# Substitutions in a nanobody directed at Haemophilus influenzae GlmU

The target comes from GlmU, the bifunctional N-acetylglucosamine-1-phosphate uridyltransferase/glucosamine-1-phosphate acetyltransferase of Haemophilus influenzae. The binder is a 113-residue nanobody.

Target sequence: MIYDPARFDLRGTLEHGKDVEIDVNVIIEGSVKLGDRVKIGAGCVLKNVVIGNDVEIKPYSVLEDSVVGEKAAIGPFSRLRPGAELAAETHVGNFVEIKNLSLVKVLKLII

Starting design: QVQLQESGGGLVQPGGSLRLSCAASGTDATFRLAGWYRQAPGKERELVASINSEDSTYYAESVEGRFTISRDNVKNTLYLQMNSLKPEDTAMYYCRDYWTDSWGQGTQVTVSS

Co-folded model of the target and the binder:
């Protein structure tokens, strides 16, 4: 579901699972893959990212060259910089910036 | 359904070079978003290099300027050229295709005099 197609900016390729929800003013760049039941809040920018199932990306978050494990929750107003990888079920709170963090094992980053 | 196999590891002297290869099989393997990781004994696995669908690359600070990631879409193969090798580069090296979330079994690189 794209809430308002006139305010969705697809500048690259998007592959997605079932029951994905994309709010207004979302920008997709490069190659982006979304799992099932992913929710993308308003004003998000996603560039060259792979997002697992059941992930929620809250409004005004910017994700670049990063990987997000299933059931993670990100934002609002969070940034994943190139090389960031969040393990499954990771929670990244508002105004958090993740740089050069490669989490191969599950770690919880509590808000 | 996707299988990744690394090769090209071995024993090399400090200052030497190796080229790692990662061959993919399966209908979905594209290396559109892919990377090399390494794990030294007693340490966590770490990202060494990655490449995105636009050929932009990222390198860990410890290897930048010495390592080069690349891919060959015809051969469906990901590469890691490792130059000016140091003993600290000794580790098991793994390739990963992010799009399919697939990992190889690893190839050992040992740098010692």
């Amino acid at each position: 579901m794209i809430y308002d197609p006139a305010r969705f900016d697809l500048r690259g390729t998007l592959e997605h699972g079932k029951d994905v929800e994309i709010d207004v003013n979302v920008i997709i760049e490069g190659s982006v893959k979304l799992g099932d039941r992913v929710k993308i809040g308003a004003g998000c920018v996603l560039k060259n990212v792979v997002i697992g199932n059941d992930v929620e990306i809250k409004p005004y978050s910017v994700l670049e060259d990063s990987v997000v494990g299933e059931k993670a929750a990100i934002g609002p107003f969070s940034r994943l910089r190139p090389g960031a990888e969040l393990a499954a079920e990771t929670h990244v709170g508002n105004f958090v910036e993740i740089k050069n963090l490669s989490l191969v094992k599950v770690l919880k980053l509590i808000i | 359904q996707v299988q990744l196999q690394e090769s090209g590891g071995g024993l090399v002297q400090p200052g030497g070079s190796l080229r790692l290869s990662c061959a993919a099989s399966g209908t979905d393997a594209t290396f559109r978003l892919a990377g090399w990781y390494r794990q030294a004994p007693g340490k966590e696995r770490e990202l060494v290099a990655s490449i995105n669908s636009e050929d932009s690359t990222y390198y860990a600070e410890s290897v930048e300027g010495r390592f080069t990631i690349s891919r060959d879409n015809v051969k469906n193969t990901l590469y890691l050229q490792m130059n000016s090798l140091k003993p600290e580069d000794t580790a098991m090296y793994y390739c990963r295709d992010y799009w399919t979330d697939s990992w190889g079994q690893g190839t050992q690189v040992t740098v010692s005099s």

The nanobody's CDR3 lays Trp99 across target Glu15, Ser31, Val32, Lys33 and Val50, while Tyr98 meets target Val67 and Arg96 pairs with target Glu85. CDR2 hydrogen-bonds to target Ser31, Asn48, Asp65 and Asn100. In CDR1, Arg32 pairs with target Glu15 and Leu33 touches target Asn48 and Val49. Framework residues Tyr37 and Leu47 reach target Glu85 and Gly83, respectively.

All structures and outcomes here are computed, not measured. Numbering is sequential along each chain, and residues belong to the binder unless marked as the target's.

## What does p.Ser53Trp + p.Tyr58Arg do?

Predicted binding is weaker, so the start remains the current lead. Ser53 hydrogen-bonds to target Ser31 and Asn48, and Tyr58 rests on target Pro82, Gly83 and Asn100. Tryptophan may crowd the serine's polar site, but the variant cannot be placed reliably.

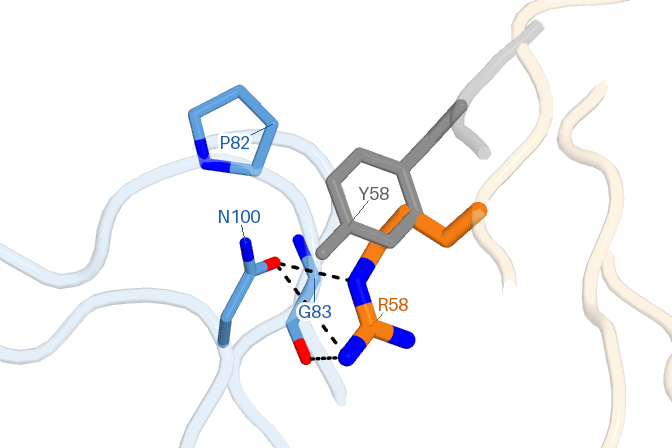
p.Tyr58Arg beside target Pro82, Gly83 and Asn100, with the old side chain gray, the new one orange and target residues blue. Each close-up shows one of several predicted models, with close polar atoms joined by dashes; the text goes by what most predictions agree on, which may be fewer bonds.

## How does p.Leu33Thr + p.Tyr98Phe fare?

It is far inferior by the score, with no dependable binding geometry. Threonine shortens the side chain touching target Asn48 and Val49, while phenylalanine removes the hydroxyl from the ring on target Val67. Either could be responsible.

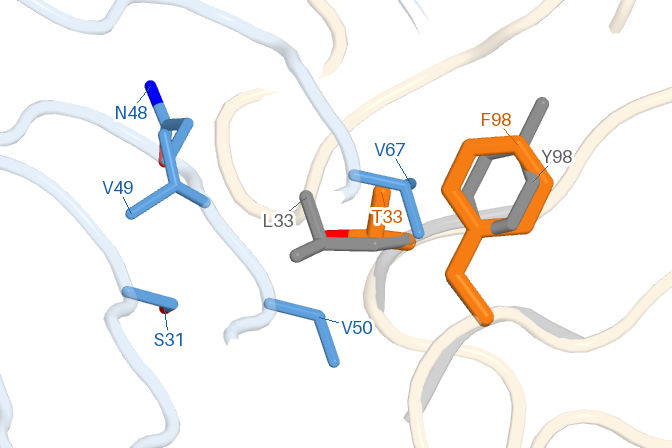
p.Leu33Thr + p.Tyr98Phe overlaid on the earlier pose, near target Asn48, Val49 and Val67.

## What comes of p.Arg32Tyr + p.Tyr58Arg?

Predicted binding is about unchanged, and the current lead stays. Position 32 trades its salt bridge with target Glu15 for contact with target Ser31. Arg58 still touches target Pro82 and hydrogen-bonds to target Asn100, which may explain the tolerance.

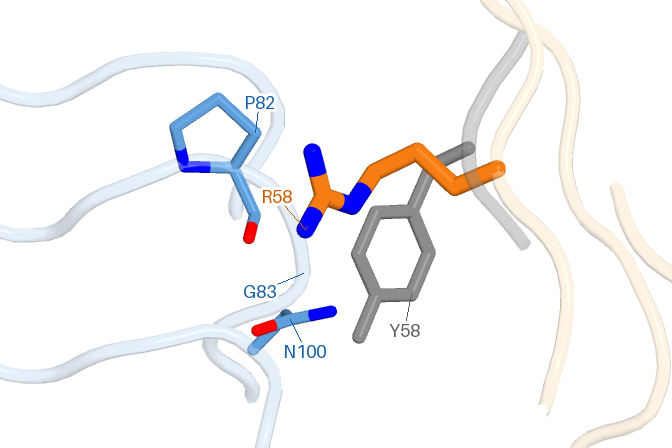
p.Tyr58Arg with target Pro82, Gly83 and Asn100.

## What about p.Tyr98Gly + p.Trp99Leu?

This is expected to be a much weaker binder, and its placement is uncertain. Both CDR3 aromatics disappear, probably sacrificing cover over target Val67 and the strands beneath Trp99, along with the hydrogen bond to target Glu15.

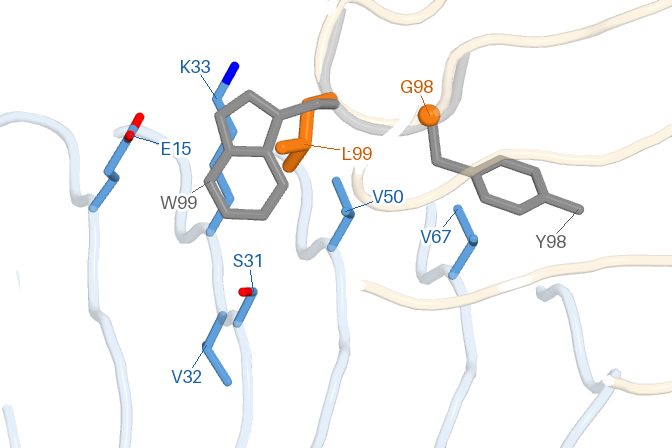
p.Tyr98Gly + p.Trp99Leu overlaid on the earlier pose, near target Glu15, Lys33 and Val67.

## What follows from p.Asn52His + p.Tyr98Glu?

Predicted binding is far weaker, with no trustworthy pose. Histidine may disrupt Asn52's hydrogen bond to target Asp65. Glutamate replaces the ring on target Val67 with a negative charge, plausibly unwelcome near target Asp65 and Glu85.

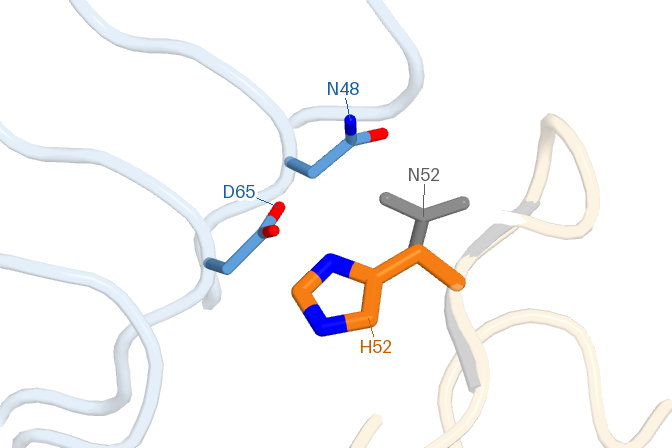
p.Asn52His overlaid on the earlier pose, beside target Asn48 and Asp65.

## How does p.Tyr58Gln + p.Arg96Asn compare?

By the score it is far inferior, and no reliable arrangement emerges. Losing both the ring on target Pro82 and the only salt bridge to target Glu85 may leave that side of the interface poorly anchored.

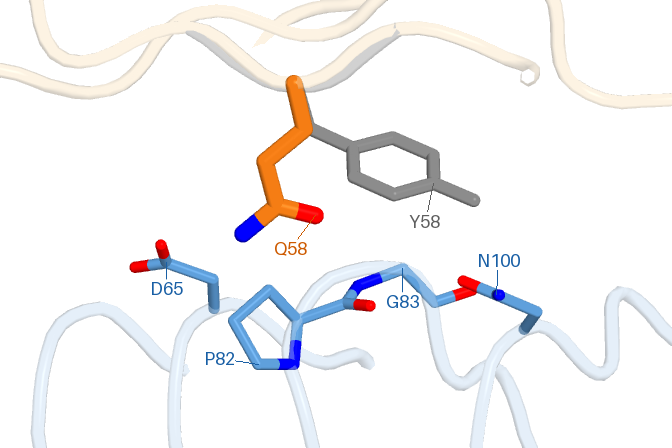
p.Tyr58Gln overlaid on the earlier pose, beside target Pro82, Gly83 and Asn100.

## What does p.Ser56Gly + p.Tyr58Phe do?

It is expected to be a stronger binder and becomes the current lead. Phe58 gives up the hydrogen bond to target Asn100 and settles against target Asp65 and Pro82. Position 56 has no lasting contact before or after, so any benefit from glycine may come through CDR2's shape.

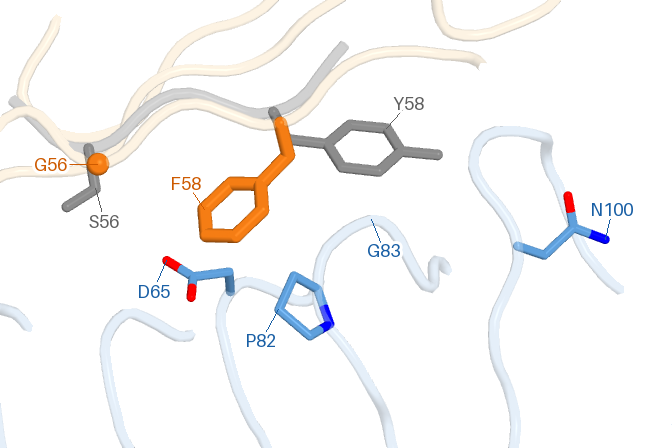
p.Ser56Gly + p.Tyr58Phe with target Asp65, Pro82, Gly83 and Asn100.

## How does p.Leu33Lys + p.Phe58His fare?

Predicted binding is weaker. Lys33 leaves target Asn48 for target Val50 and Val67 and forms a salt bridge with target Asp65. His58 hydrogen-bonds to target Asn100 but loses target Pro82. The new polar bonds may not repay the cost of shedding water.

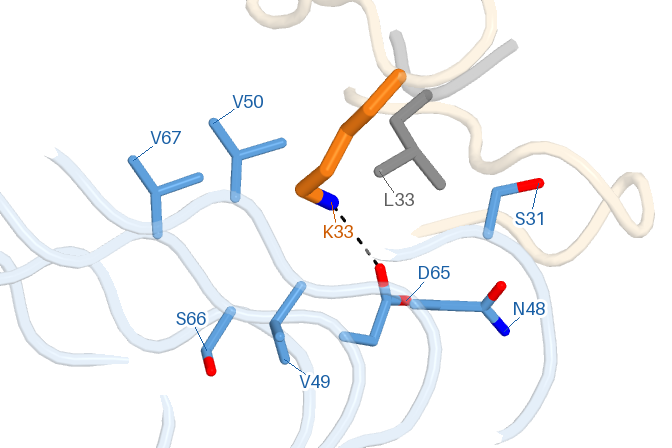
p.Leu33Lys among target Asn48, Val50, Asp65 and Val67.

## What happens with p.Arg96Tyr + p.Tyr98Ile?

The variant is far inferior by the score and cannot be positioned with confidence. Tyrosine cannot reproduce the salt bridge to target Glu85, no other charge replaces it, and branched isoleucine may fit target Val67 poorly.

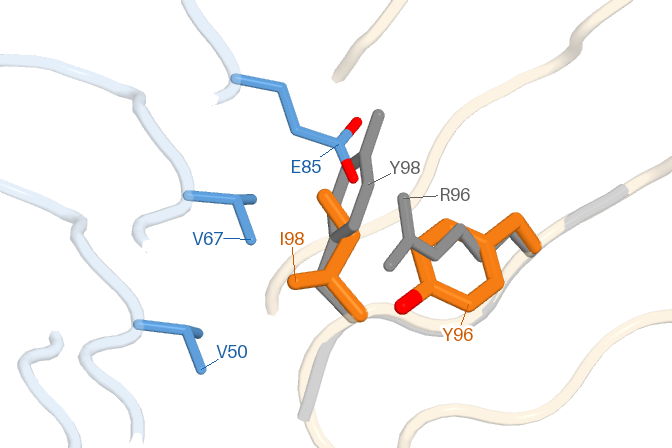
p.Arg96Tyr + p.Tyr98Ile overlaid on the earlier pose, near target Val67 and Glu85.

## What about p.Arg32Tyr + p.Asn52Lys?

A much weaker binder is expected, with uncertain geometry. In the current lead, Arg32 pairs with target Glu15 and Asn52 fits against target Asn48 and Asp65. Tyr32 is tolerated in round 3, so suspicion falls on lysine's length, though this round does not isolate it.

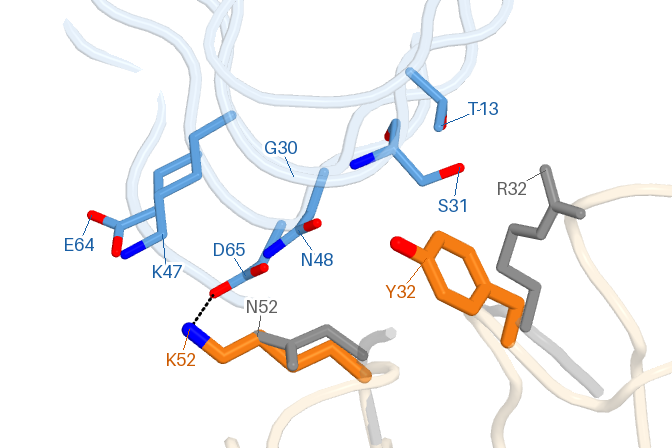
p.Arg32Tyr + p.Asn52Lys near target Ser31, Asn48 and Asp65.

## What comes of p.Phe58Tyr + p.Trp99Tyr?

Predicted binding is far weaker, and the pose is unresolved. Since the starting design accommodates Tyr58, position 99 is the likelier cause. A smaller ring may fail to span target Ser31 through Lys33 while hydrogen-bonding to target Glu15.

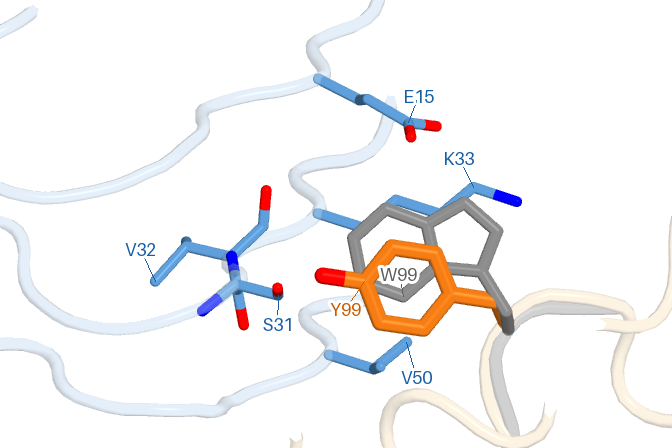
p.Trp99Tyr with target Glu15, Ser31, Val32, Lys33 and Val50.

## How does p.Tyr59Ile + p.Tyr98Arg compare?

It is superior by the score and becomes the current lead. Arg98 keeps the contact with target Val67 and adds a salt bridge to target Glu85, although Trp99 loses its hydrogen bond to target Glu15. Tyr59 only grazes target Leu101 and Ile59 has no steady partner, so arginine is the likelier contributor.

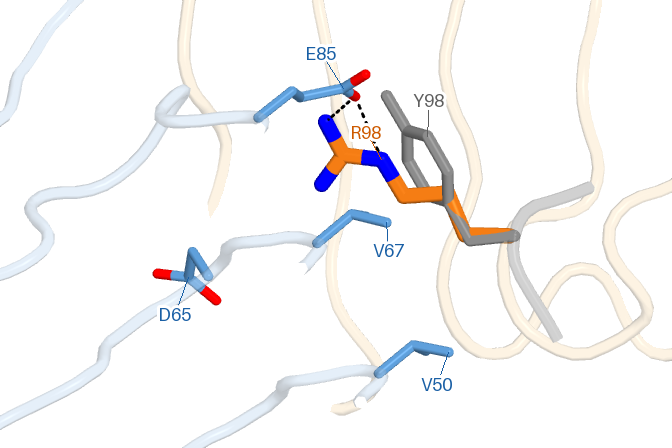
p.Tyr98Arg beside target Val67 and Glu85.

## What does p.Leu33Tyr + p.Ser53Asn do?

Predicted binding is weaker. Tyr33 reaches target Val50 and hydrogen-bonds to the backbone of target Asp65 and Ser66. However, both substituted positions lose target Asn48, and Tyr37 no longer lies against target Glu85. These losses may outweigh the gains.

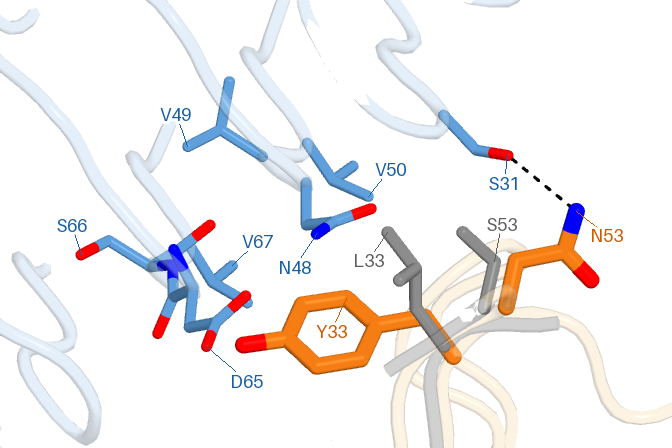
p.Leu33Tyr + p.Ser53Asn near target Ser31, Asn48, Asp65 and Ser66.

## What follows from p.Leu33Phe + p.Ser53Gly?

This pair is inferior by the score. Phe33 spreads over target Asn48, Val49, Val50 and Asp65, but glycine forfeits serine's hydrogen bonds to target Ser31 and Asn48. Broader packing apparently does not compensate.

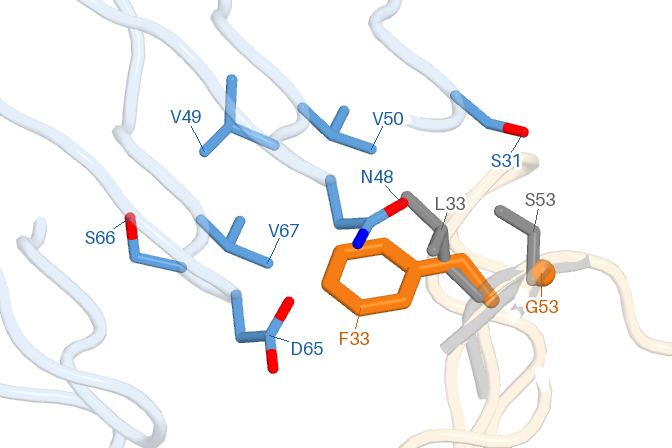
p.Leu33Phe + p.Ser53Gly near target Ser31, Asn48, Val50 and Asp65.

## How does p.Phe58Tyr + p.Arg98Tyr fare?

It is expected to be a weaker binder. Tyr58 regains its hydrogen bond to target Asn100, while Tyr98 keeps target Val67 but lacks the salt bridge to target Glu85. This supports the value of Phe58, Arg98 or both.

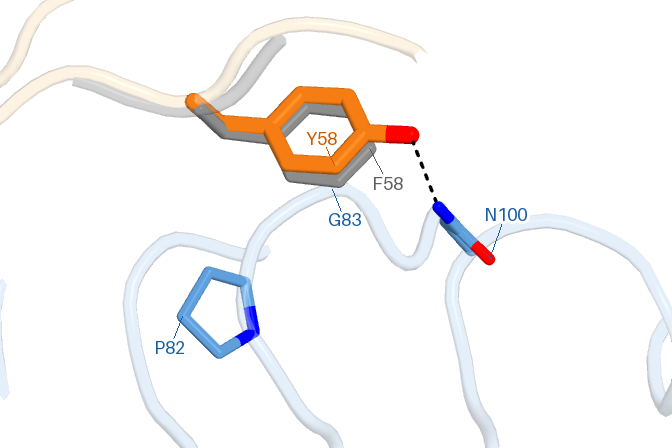
p.Phe58Tyr beside target Pro82, Gly83 and Asn100.

## What happens with p.Leu33Phe + p.Glu54Tyr?

Predicted binding is much weaker. Phe33 touches target Asp65 and Tyr54 touches target Gly30, but target Asn48 loses its contact with position 33 and its hydrogen bonds to positions 53 and 54. Dismantling that network probably drives the decline.

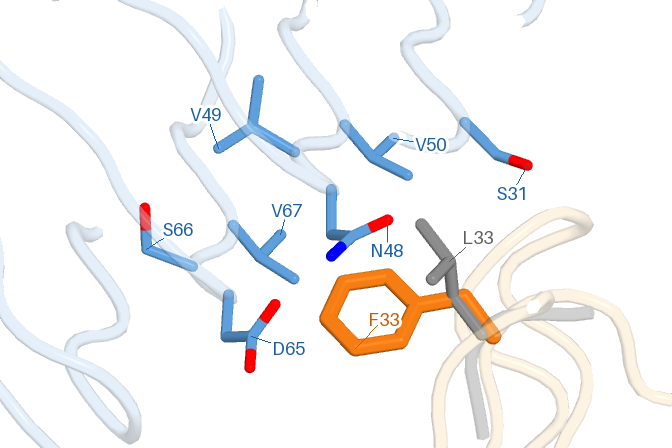
p.Leu33Phe among target Asn48, Val50 and Asp65.

## What about p.Arg32Trp + p.Glu54Ile?

By the score it is inferior. Trp32 finds target Thr13 and makes a backbone hydrogen bond with target Ser31, while Ile54 merely brushes the surface. The nanobody shifts, and CDR2 loses its hydrogen bonds to target Asn48 and Asp65, a plausible cost.

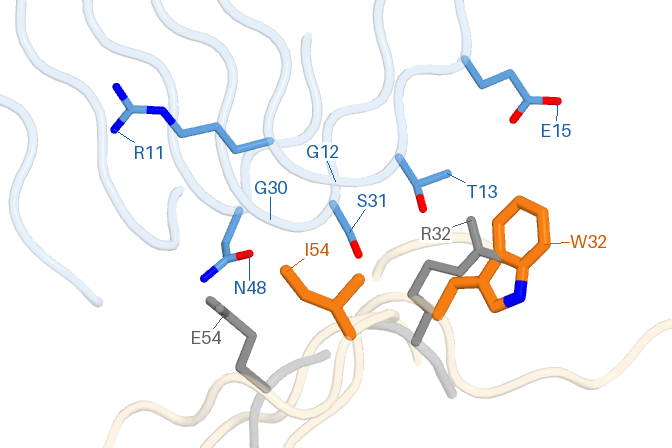
p.Arg32Trp + p.Glu54Ile near target Thr13, Gly30, Ser31 and Asn48.

## What comes of p.Leu33Ile + p.Phe58Ile?

A far weaker binder is expected. Ile33 still touches target Asn48, whereas Ile58 keeps target Pro82 but loses target Gly83 and Asn100. A flat ring may suit these loops better, though the contacts do not fully explain so large a drop.

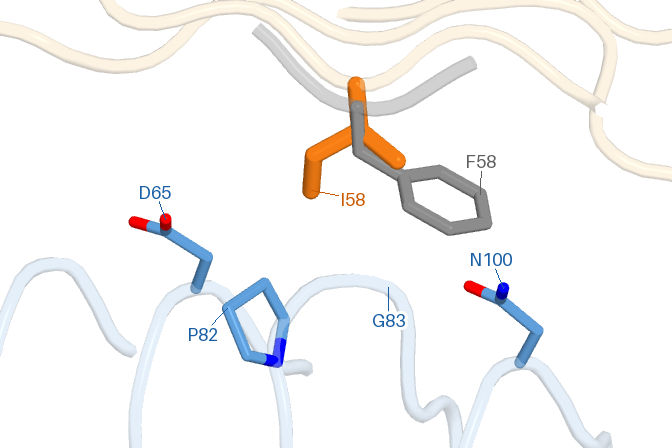
p.Phe58Ile with target Pro82, Gly83 and Asn100.

## How does p.Leu33Tyr + p.Arg96Ala compare?

Predicted binding is stronger, making this the current lead. Tyr33 keeps target Asn48, adds target Val50, Asp65 and Val67, and hydrogen-bonds to the backbone of target Asp65 and Ser66. Ala96 gives up a salt bridge, but Arg98 still pairs with target Glu85. The contrast with round 13 could reflect retaining Ser53, or alanine making room for the ring.

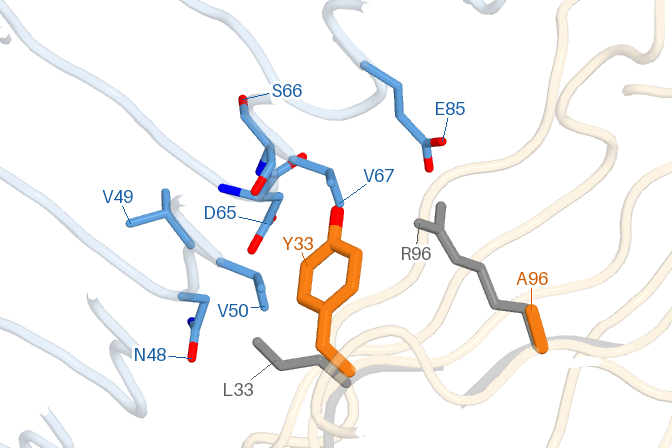
p.Leu33Tyr + p.Arg96Ala near target Asn48, Asp65, Ser66, Val67 and Glu85.

## Which design is best overall?

It carries p.Leu33Tyr + p.Ser56Gly + p.Tyr58Phe + p.Tyr59Ile + p.Arg96Ala + p.Tyr98Arg. It is far superior to the start by the score, and its interface is predicted with moderate confidence.

Final design: QVQLQESGGGLVQPGGSLRLSCAASGTDATFRYAGWYRQAPGKERELVASINSEDGTFIAESVEGRFTISRDNVKNTLYLQMNSLKPEDTAMYYCADRWTDSWGQGTQVTVSS

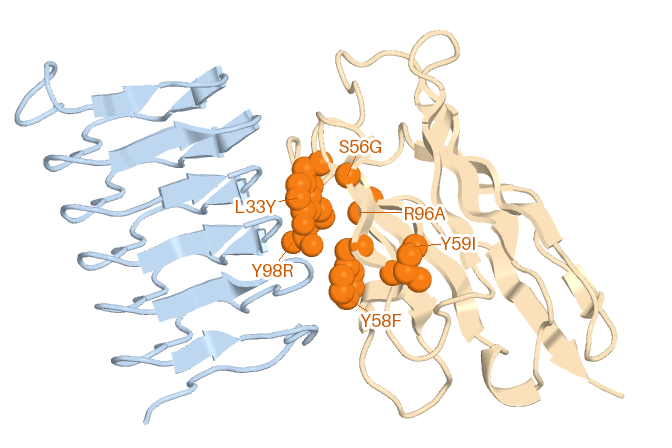
The final complex, with the target pale blue, the binder pale orange and side chains that differ from the start as orange spheres.

## What does this target want from a binder?

Every round pairs substitutions, so preferences at single positions are inferences. The predictions favor tryptophan at 99 across the strands bearing target Glu15 and Lys33, and phenylalanine at 58 against target Pro82, Gly83 and Asn100. Arginine at 98 offers both a long stem for target Val67 and a charge for target Glu85. Tyrosine at 33 combines packing with hydrogen bonds to the target backbone, and is favored alongside Ser53 and Ala96. Polar Asn52, Ser53 and Glu54 together hold target Ser31, Asn48 and Asp65.

The predictions disfavor shrinking Trp99, putting bulky residues at 52 through 54, placing an acid at 98, or leaving target Glu85 without a positive partner. Added contacts tend not to help when they come at the expense of the hydrogen bonds to target Asn48.